# Antibody substitutions against transcription elongation factor SPT5

The target is transcription elongation factor SPT5, or a portion of it.

Target sequence: GSSGSSGMSRGRGRRDNELIGQTVRISQGPYKGYIGVVKDATESTARVELHSTCQTISVDRQRLTTVGSRR

Starting antibody Fv, with heavy and light chains each numbered sequentially: VH: QVQLQESGPGLVKPSQTLSLTCTVSAYSITGKFYWNWIRQHPGKGLEWIGYIDGDGDIAYNPSLKSRVTISRDTSKNQFSLKLSSVTAADTAVYYCARGKIFSPKNSWGQGTTLTVSS VL: DIQMTQSPSSLSASVGDRVTITCRASQNVHKVLAWYQQKPGKVPKPLIYSASKLASGVPSRFSGSGSGTDFTLTISSLQPEDVATYFCHQLNSDTQTFGAGTKLELK

Predicted starting complex, target first:
């Protein structure tokens, strides 16, 4: 099979821990305008916990814009 | 409270373009909702046609995209559907609707029947 | 496109029965699923949004459950006015899709 650590590294931390924990706004699609915190990210997608619903959804990373200060 | 009203011709000949308008009252179409067109064929289910949102961004059902144009006139608080090259398969009740994910405030117009007949 | 498969396509039940209608999505739609009621000759009426939350004015005998791909609409005690066709509706993807509907009739 493929190298597991290589795949895990690309899947989770690629762009990586800088995005995780950030507050983002979703700029396209059905979630447009919603704001949330990135809980996890891969090279192409992010899991975002929405402020208004507390639900975690998956969106394309290119649809995310960071907002406000990072803490 | 928000009200949506469809208007259009009722009867269209094959190969012509269907044109429908939805007039919205008590809420601006530039607000934070999607403004949808949805149709229902006789005795069948619902088919989403597309939307225009408050910023003017548009999405279409891929199966209809080559024939559909959705537009808006913010000064009249209206949004519109054009469907070109109609056939009998386009006979349906057409609805306009305000929608948004996670919202209890989704609302539909009463629908308008369009028949395509020679 | 995300396909929505409803079952059953029709059913008959008696007043007072518990009725369950299901909807399966071909892909994860999280909880971005709505249920609609459509009586003959009428416009579809929202019943459930966000998979489980009642729309305004909907009787408490209606409930929704599920997330991801499997969803259920339940009527706890059927009333005569609940005769209708019920549709599920996913709003998670860039395109929206509806289930084919479940026609509910009285015995």

Nothing here was measured in a lab: the structures and the outcomes alike are computed predictions.

## 1. Heavy D53Y

Q: In the starting design, our initial template, heavy D53 in CDR-H2 forms a salt bridge with target K32. What happens with tyrosine there?

A: The substitution is expected to hurt badly. No reliable placement emerges for the variant, so its contacts are unknown. Losing a negative charge beside the lysine and adding a bulky ring are both plausible causes.

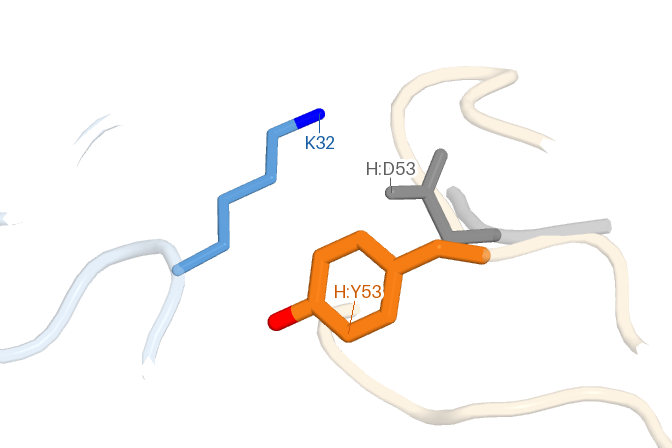
Heavy D53Y, overlaid on the template's pose, is shown with target K32, with the old side chain gray, the new one orange and the target blue. The close-ups each come from a single predicted structure, whose polar contacts are dashed; the description keeps to bonds found in a majority of the models.

## 2. Heavy I101M

Q: Heavy I101 in CDR-H3 rests against target P30, Y31 and Y34, and its backbone hydrogen-bonds to target Y34. How does methionine compare?

A: It is expected to hurt a great deal, and the complex cannot be modelled with confidence. Both residues are hydrophobic, but compact, branched isoleucine may fit these rings better than a long, flexible chain.

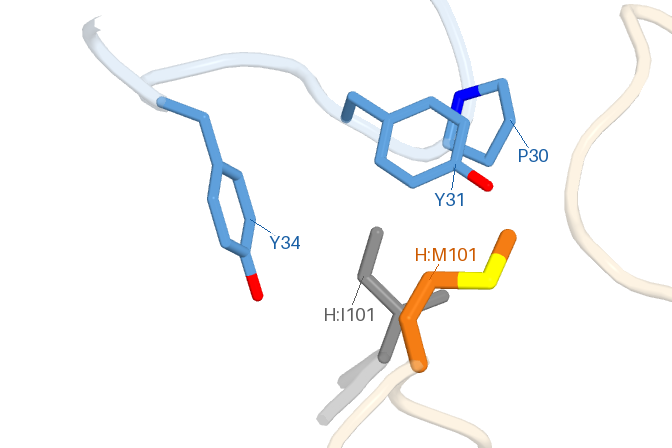
Heavy I101M is shown with target P30, Y31 and Y34.

## 3. Light S93R

Q: Light S93 in CDR-L3 only grazes target P30. What does arginine do here?

A: Arginine is expected to hurt. The variant's position on the target is uncertain, so contacts offer no explanation. A long, charged side chain may be awkward so near the proline.

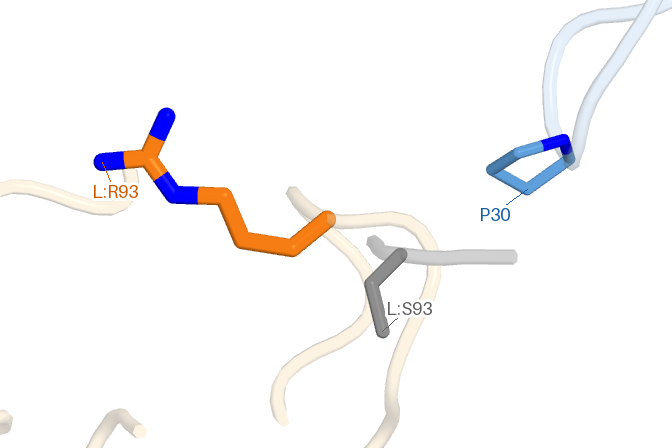
Light S93R is shown with target P30.

## 4. Light N92F

Q: Light N92 in CDR-L3 lies against target Y31 and hydrogen-bonds to it. What follows from a change to phenylalanine?

A: This substitution is expected to hurt, and it yields no dependable pose. Phenylalanine may add bulk beside the tyrosine without a polar group to pair with it.

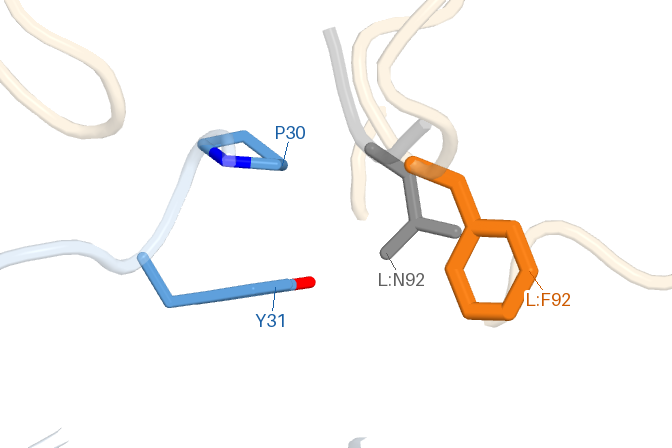
Light N92F, overlaid on the template's pose, is shown with target P30 and Y31.

## 5. Light S50N

Q: Light S50 in CDR-L2 makes only marginal contact with target Q55. How does asparagine fare?

A: The variant is expected to hurt binding. Its placement is too uncertain to show why, though the larger amide may crowd a spot that accommodates serine.

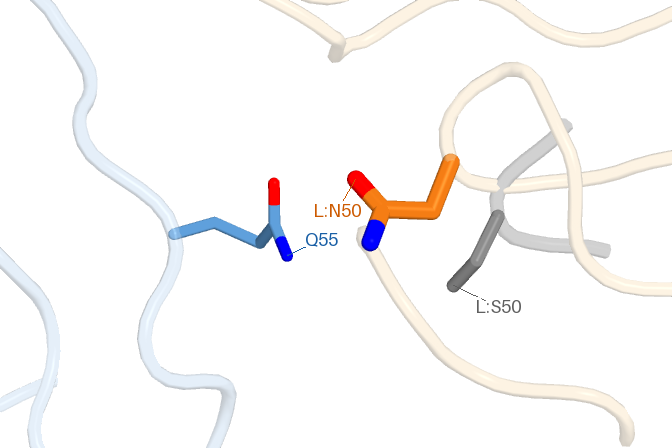
Light S50N is shown with target Q55.

## 6. Heavy F102W

Q: Heavy F102 in CDR-H3 nestles among target Y31, Y34, L50, T53 and Q55. What is the effect of tryptophan?

A: It is expected to hurt severely, leaving no trustworthy model of the complex. Tryptophan is still aromatic, but its double ring is probably too large for this pocket.

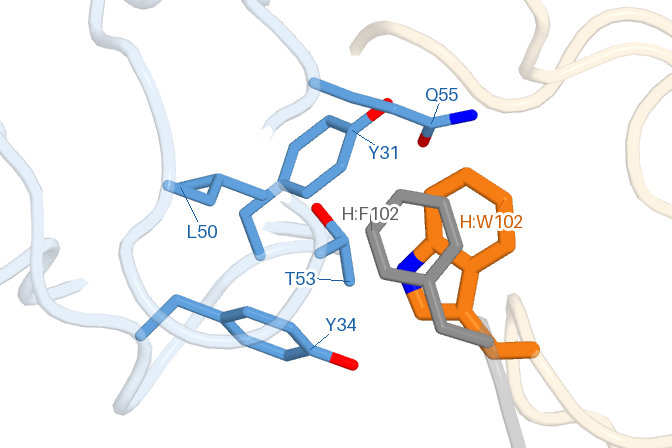
Heavy F102W is shown with target Y31, Y34, L50, T53 and Q55.

## 7. Heavy Y34F with light N92G

Q: Heavy Y34 in CDR-H1 leans on target P30 and hydrogen-bonds to the backbone of target G29 and P30. Light N92 contacts and hydrogen-bonds to target Y31. What if they become phenylalanine and glycine, respectively?

A: Together they are expected to help, and this variant becomes the template. Heavy F34 keeps its ring against target P30, while light G92 just brushes target P30 and Y31. Both positions lose their hydrogen bonds, so the contacts do not explain the gain, and neither substitution can be credited alone.

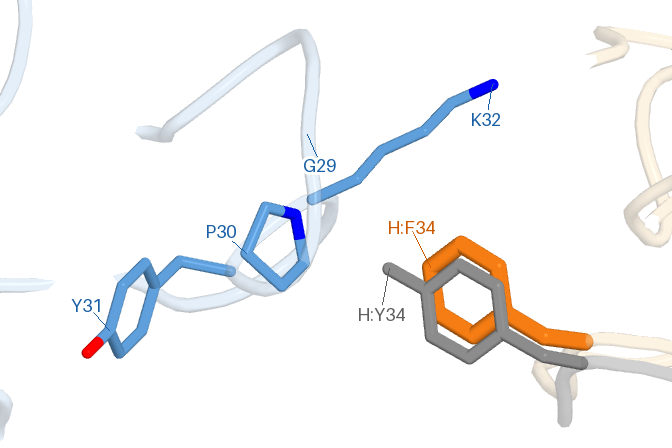
Heavy Y34F is shown with target G29, P30, Y31 and K32.

## 8. Heavy F102R with light H30D

Q: In the new template, heavy F102 contacts target Y31, Y34, L50 and T53, and light H30 in CDR-L1 sits against target I57. What comes of arginine at the heavy position and aspartate at the light one?

A: The pair is expected to hurt greatly. Heavy R102 retains only target T53, while light D30 contacts target T56 and hydrogen-bonds to its backbone.

The antibody also shifts. Heavy Y51 meets target G29 and P30, and light N28 gains a backbone hydrogen bond to target R47, but heavy K100 and I101 lose their hold on target Y34. A charge probably suits the largely hydrophobic pocket poorly, although either substitution could contribute.

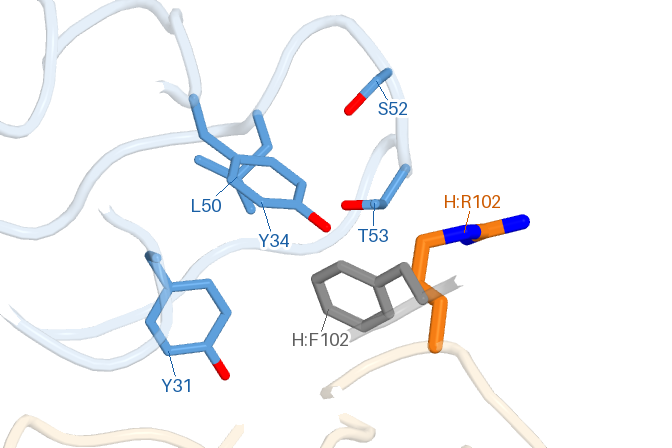
Heavy F102R is shown with target Y31, Y34, L50, S52 and T53.

## 9. Light L91H

Q: Light L91 in CDR-L3 is barely within reach of target P30. What does histidine bring?

A: Histidine is expected to help, and it joins the template. Light H91 is just as marginal a neighbor of target P30, so the contacts leave the gain unexplained. An effect on the loop's shape is one possibility.

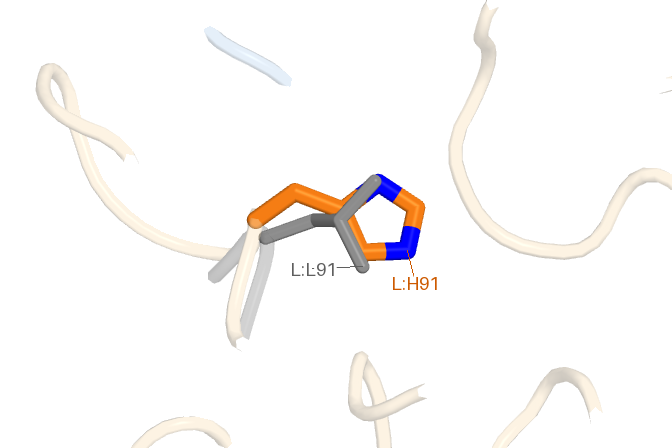
Light L91H is shown with no target residue close enough to be drawn.

## 10. Heavy F102T

Q: Heavy F102 sits among target Y31, Y34, L50 and T53. How does the smaller, polar threonine do?

A: It is expected to hurt heavily. Heavy T102 touches and hydrogen-bonds to target Y34 but loses the rest of the pocket. Light H91 settles against target P30, while target Y34 loses its contact with heavy K100 and its hydrogen bond to the heavy I101 backbone. A new hydrogen bond apparently cannot replace a ring that fills the space.

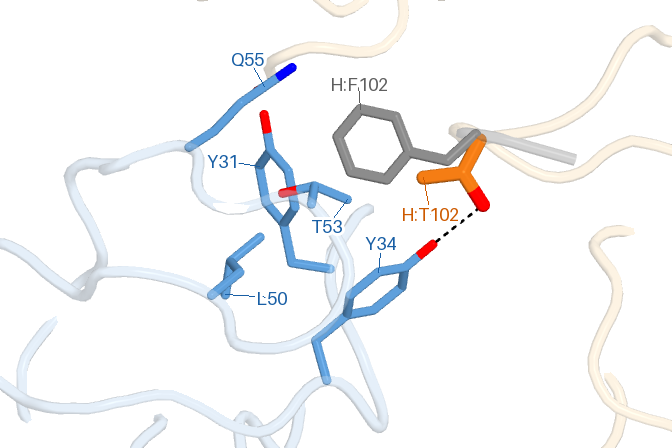
Heavy F102T is shown with target Y31, Y34, L50, T53 and Q55.

## 11. Heavy D57N

Q: Heavy D57 in CDR-H2 forms a salt bridge with target K32. What happens with asparagine, similar in shape but neutral?

A: The change is expected to hurt sharply. Heavy N57 hardly reaches target K32, and heavy K100 comes away from target Y34. Light H91 gains contact with target P30, and light G92 a backbone hydrogen bond to target Y31. Since the side chain's size hardly changes, the lost charge is the likely cause.

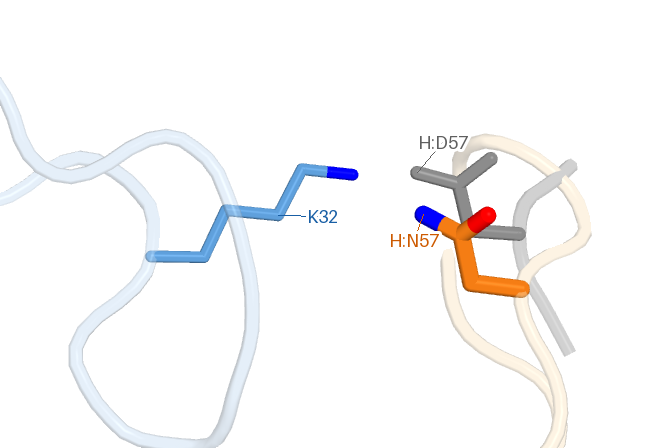
Heavy D57N is shown with target K32.

## 12. Light G92H

Q: Light G92 only skims target P30 and Y31. What is the result of placing histidine there?

A: This substitution is expected to help, and it is carried into the template. Light H92 lies against target Y31 and hydrogen-bonds to it, and light H91 now rests on target P30. Histidine may succeed by combining a flat ring with polar nitrogens. Phenylalanine, tried on an earlier template, offered only the ring.

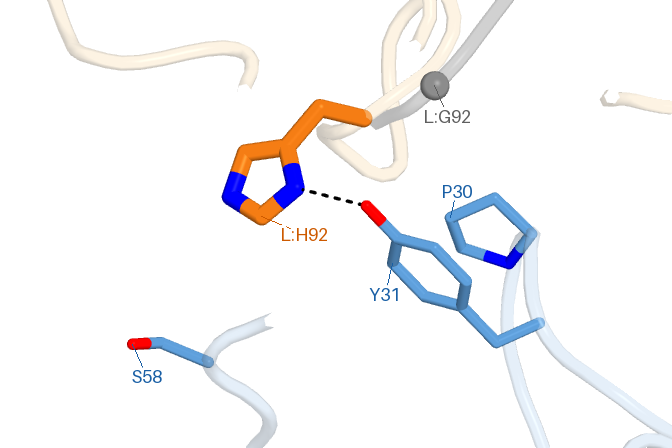
Light G92H is shown with target P30, Y31 and S58.

## 13. Heavy I101M

Q: Heavy I101 still contacts target P30, Y31 and Y34, with a backbone hydrogen bond to the last. How does methionine fare on the current template?

A: Again it is expected to hurt, though by less than before. Heavy M101 keeps the backbone hydrogen bond and its contacts with target P30 and Y31, but no longer packs against target Y34. This suggests that isoleucine's branched shape is what engages all the rings together.

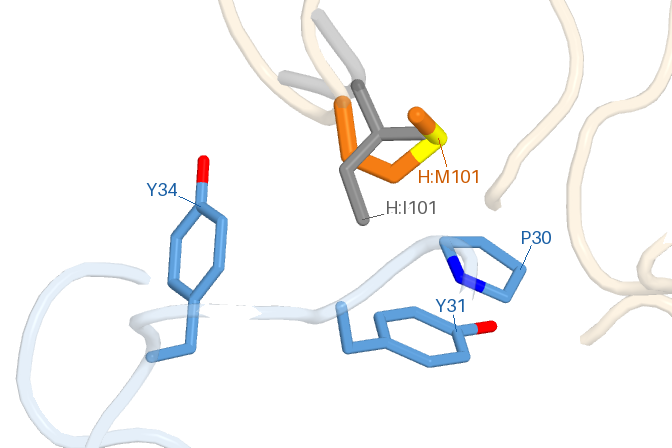
Heavy I101M is shown with target P30, Y31 and Y34.

## 14. Heavy F102R with light H30D

Q: Heavy F102 now contacts target Y31, Y34, L50, T53 and Q55. Light H30 touches target I57 and hydrogen-bonds to the backbone of target T56 and S58. What do arginine and aspartate, respectively, do in this setting?

A: The combination is expected to hurt, if less severely than in variant 8. Heavy R102 again keeps only target T53, and light D30 trades the histidine's contacts for one with target Q55. Heavy K100 loses target Y34, and light K31 loses target Q55. Both the pocket and the grip on the target's strand appear to suffer, so the blame cannot be divided.

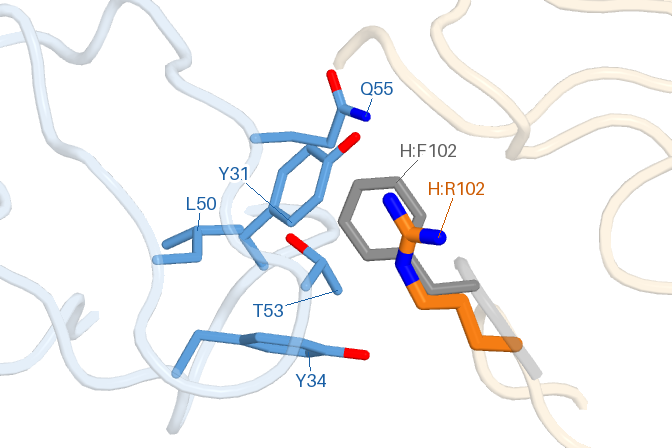
Heavy F102R is shown with target Y31, Y34, L50, T53 and Q55.

## 15. Light K31T with light S93T

Q: Light K31 in CDR-L1 rests against target Q55, and light S93 has only a glancing contact with target P30. What if both become threonine?

A: The pair is expected to make little difference, and the template stays as it is. Light T31 keeps the contact with target Q55 and adds a hydrogen bond to it, while light T93 remains at the fringe of target P30. Both sites may tolerate a small polar residue, although opposing effects could be cancelling.

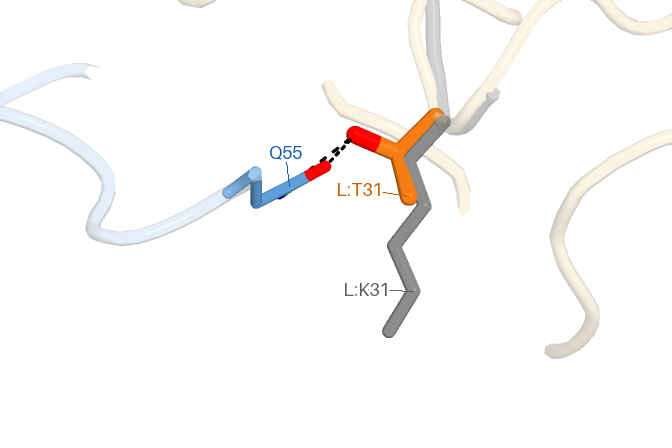
Light K31T is shown with target Q55.

## What this target wants from a binder

The best design is variant 12, which differs from the start by heavy Y34F, light L91H and light N92H. It is predicted to bind far better than the starting design, with moderate confidence in its modelled interface.

Final sequence: VH: QVQLQESGPGLVKPSQTLSLTCTVSAYSITGKFFWNWIRQHPGKGLEWIGYIDGDGDIAYNPSLKSRVTISRDTSKNQFSLKLSSVTAADTAVYYCARGKIFSPKNSWGQGTTLTVSS VL: DIQMTQSPSSLSASVGDRVTITCRASQNVHKVLAWYQQKPGKVPKPLIYSASKLASGVPSRFSGSGSGTDFTLTISSLQPEDVATYFCHQHHSDTQTFGAGTKLELK

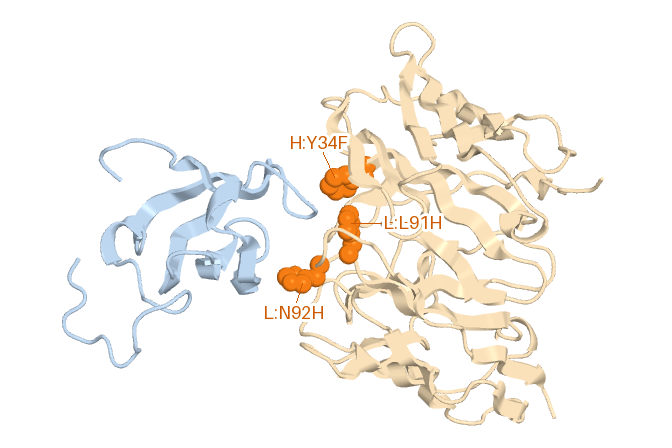
The whole final complex is shown with the target pale blue, the binder pale orange and the side chains that differ from the start as orange spheres.

The predictions favor a close hydrophobic fit from CDR-H3. Heavy I101 lies across target P30, Y31 and Y34, where branched isoleucine outperforms methionine. Heavy F102 fills the pocket of target Y31, Y34, L50, T53 and Q55. Larger tryptophan and smaller threonine both fare poorly there, as does arginine, which was only tried alongside light H30D.

They also favor negative charge around target K32, supplied by heavy D53, D55 and D57. Avoid removing it: even the conservative heavy D57N is expected to hurt greatly.

Around target P30 and Y31, the favored design uses rings: phenylalanine at heavy 34 and histidines at light 91 and 92, with light H92 also providing a hydrogen bond. Heavy F34 was never tested alone. Avoid phenylalanine at light 92, and arginine at light 93 or asparagine at light 50, where even a marginal contact does not leave room for just any substitution.

Finally, the best model keeps light H30 along target T56 to S58, light K31 against target Q55, and light D94 paired with target R63. None was changed in isolation, so their individual worth remains uncertain.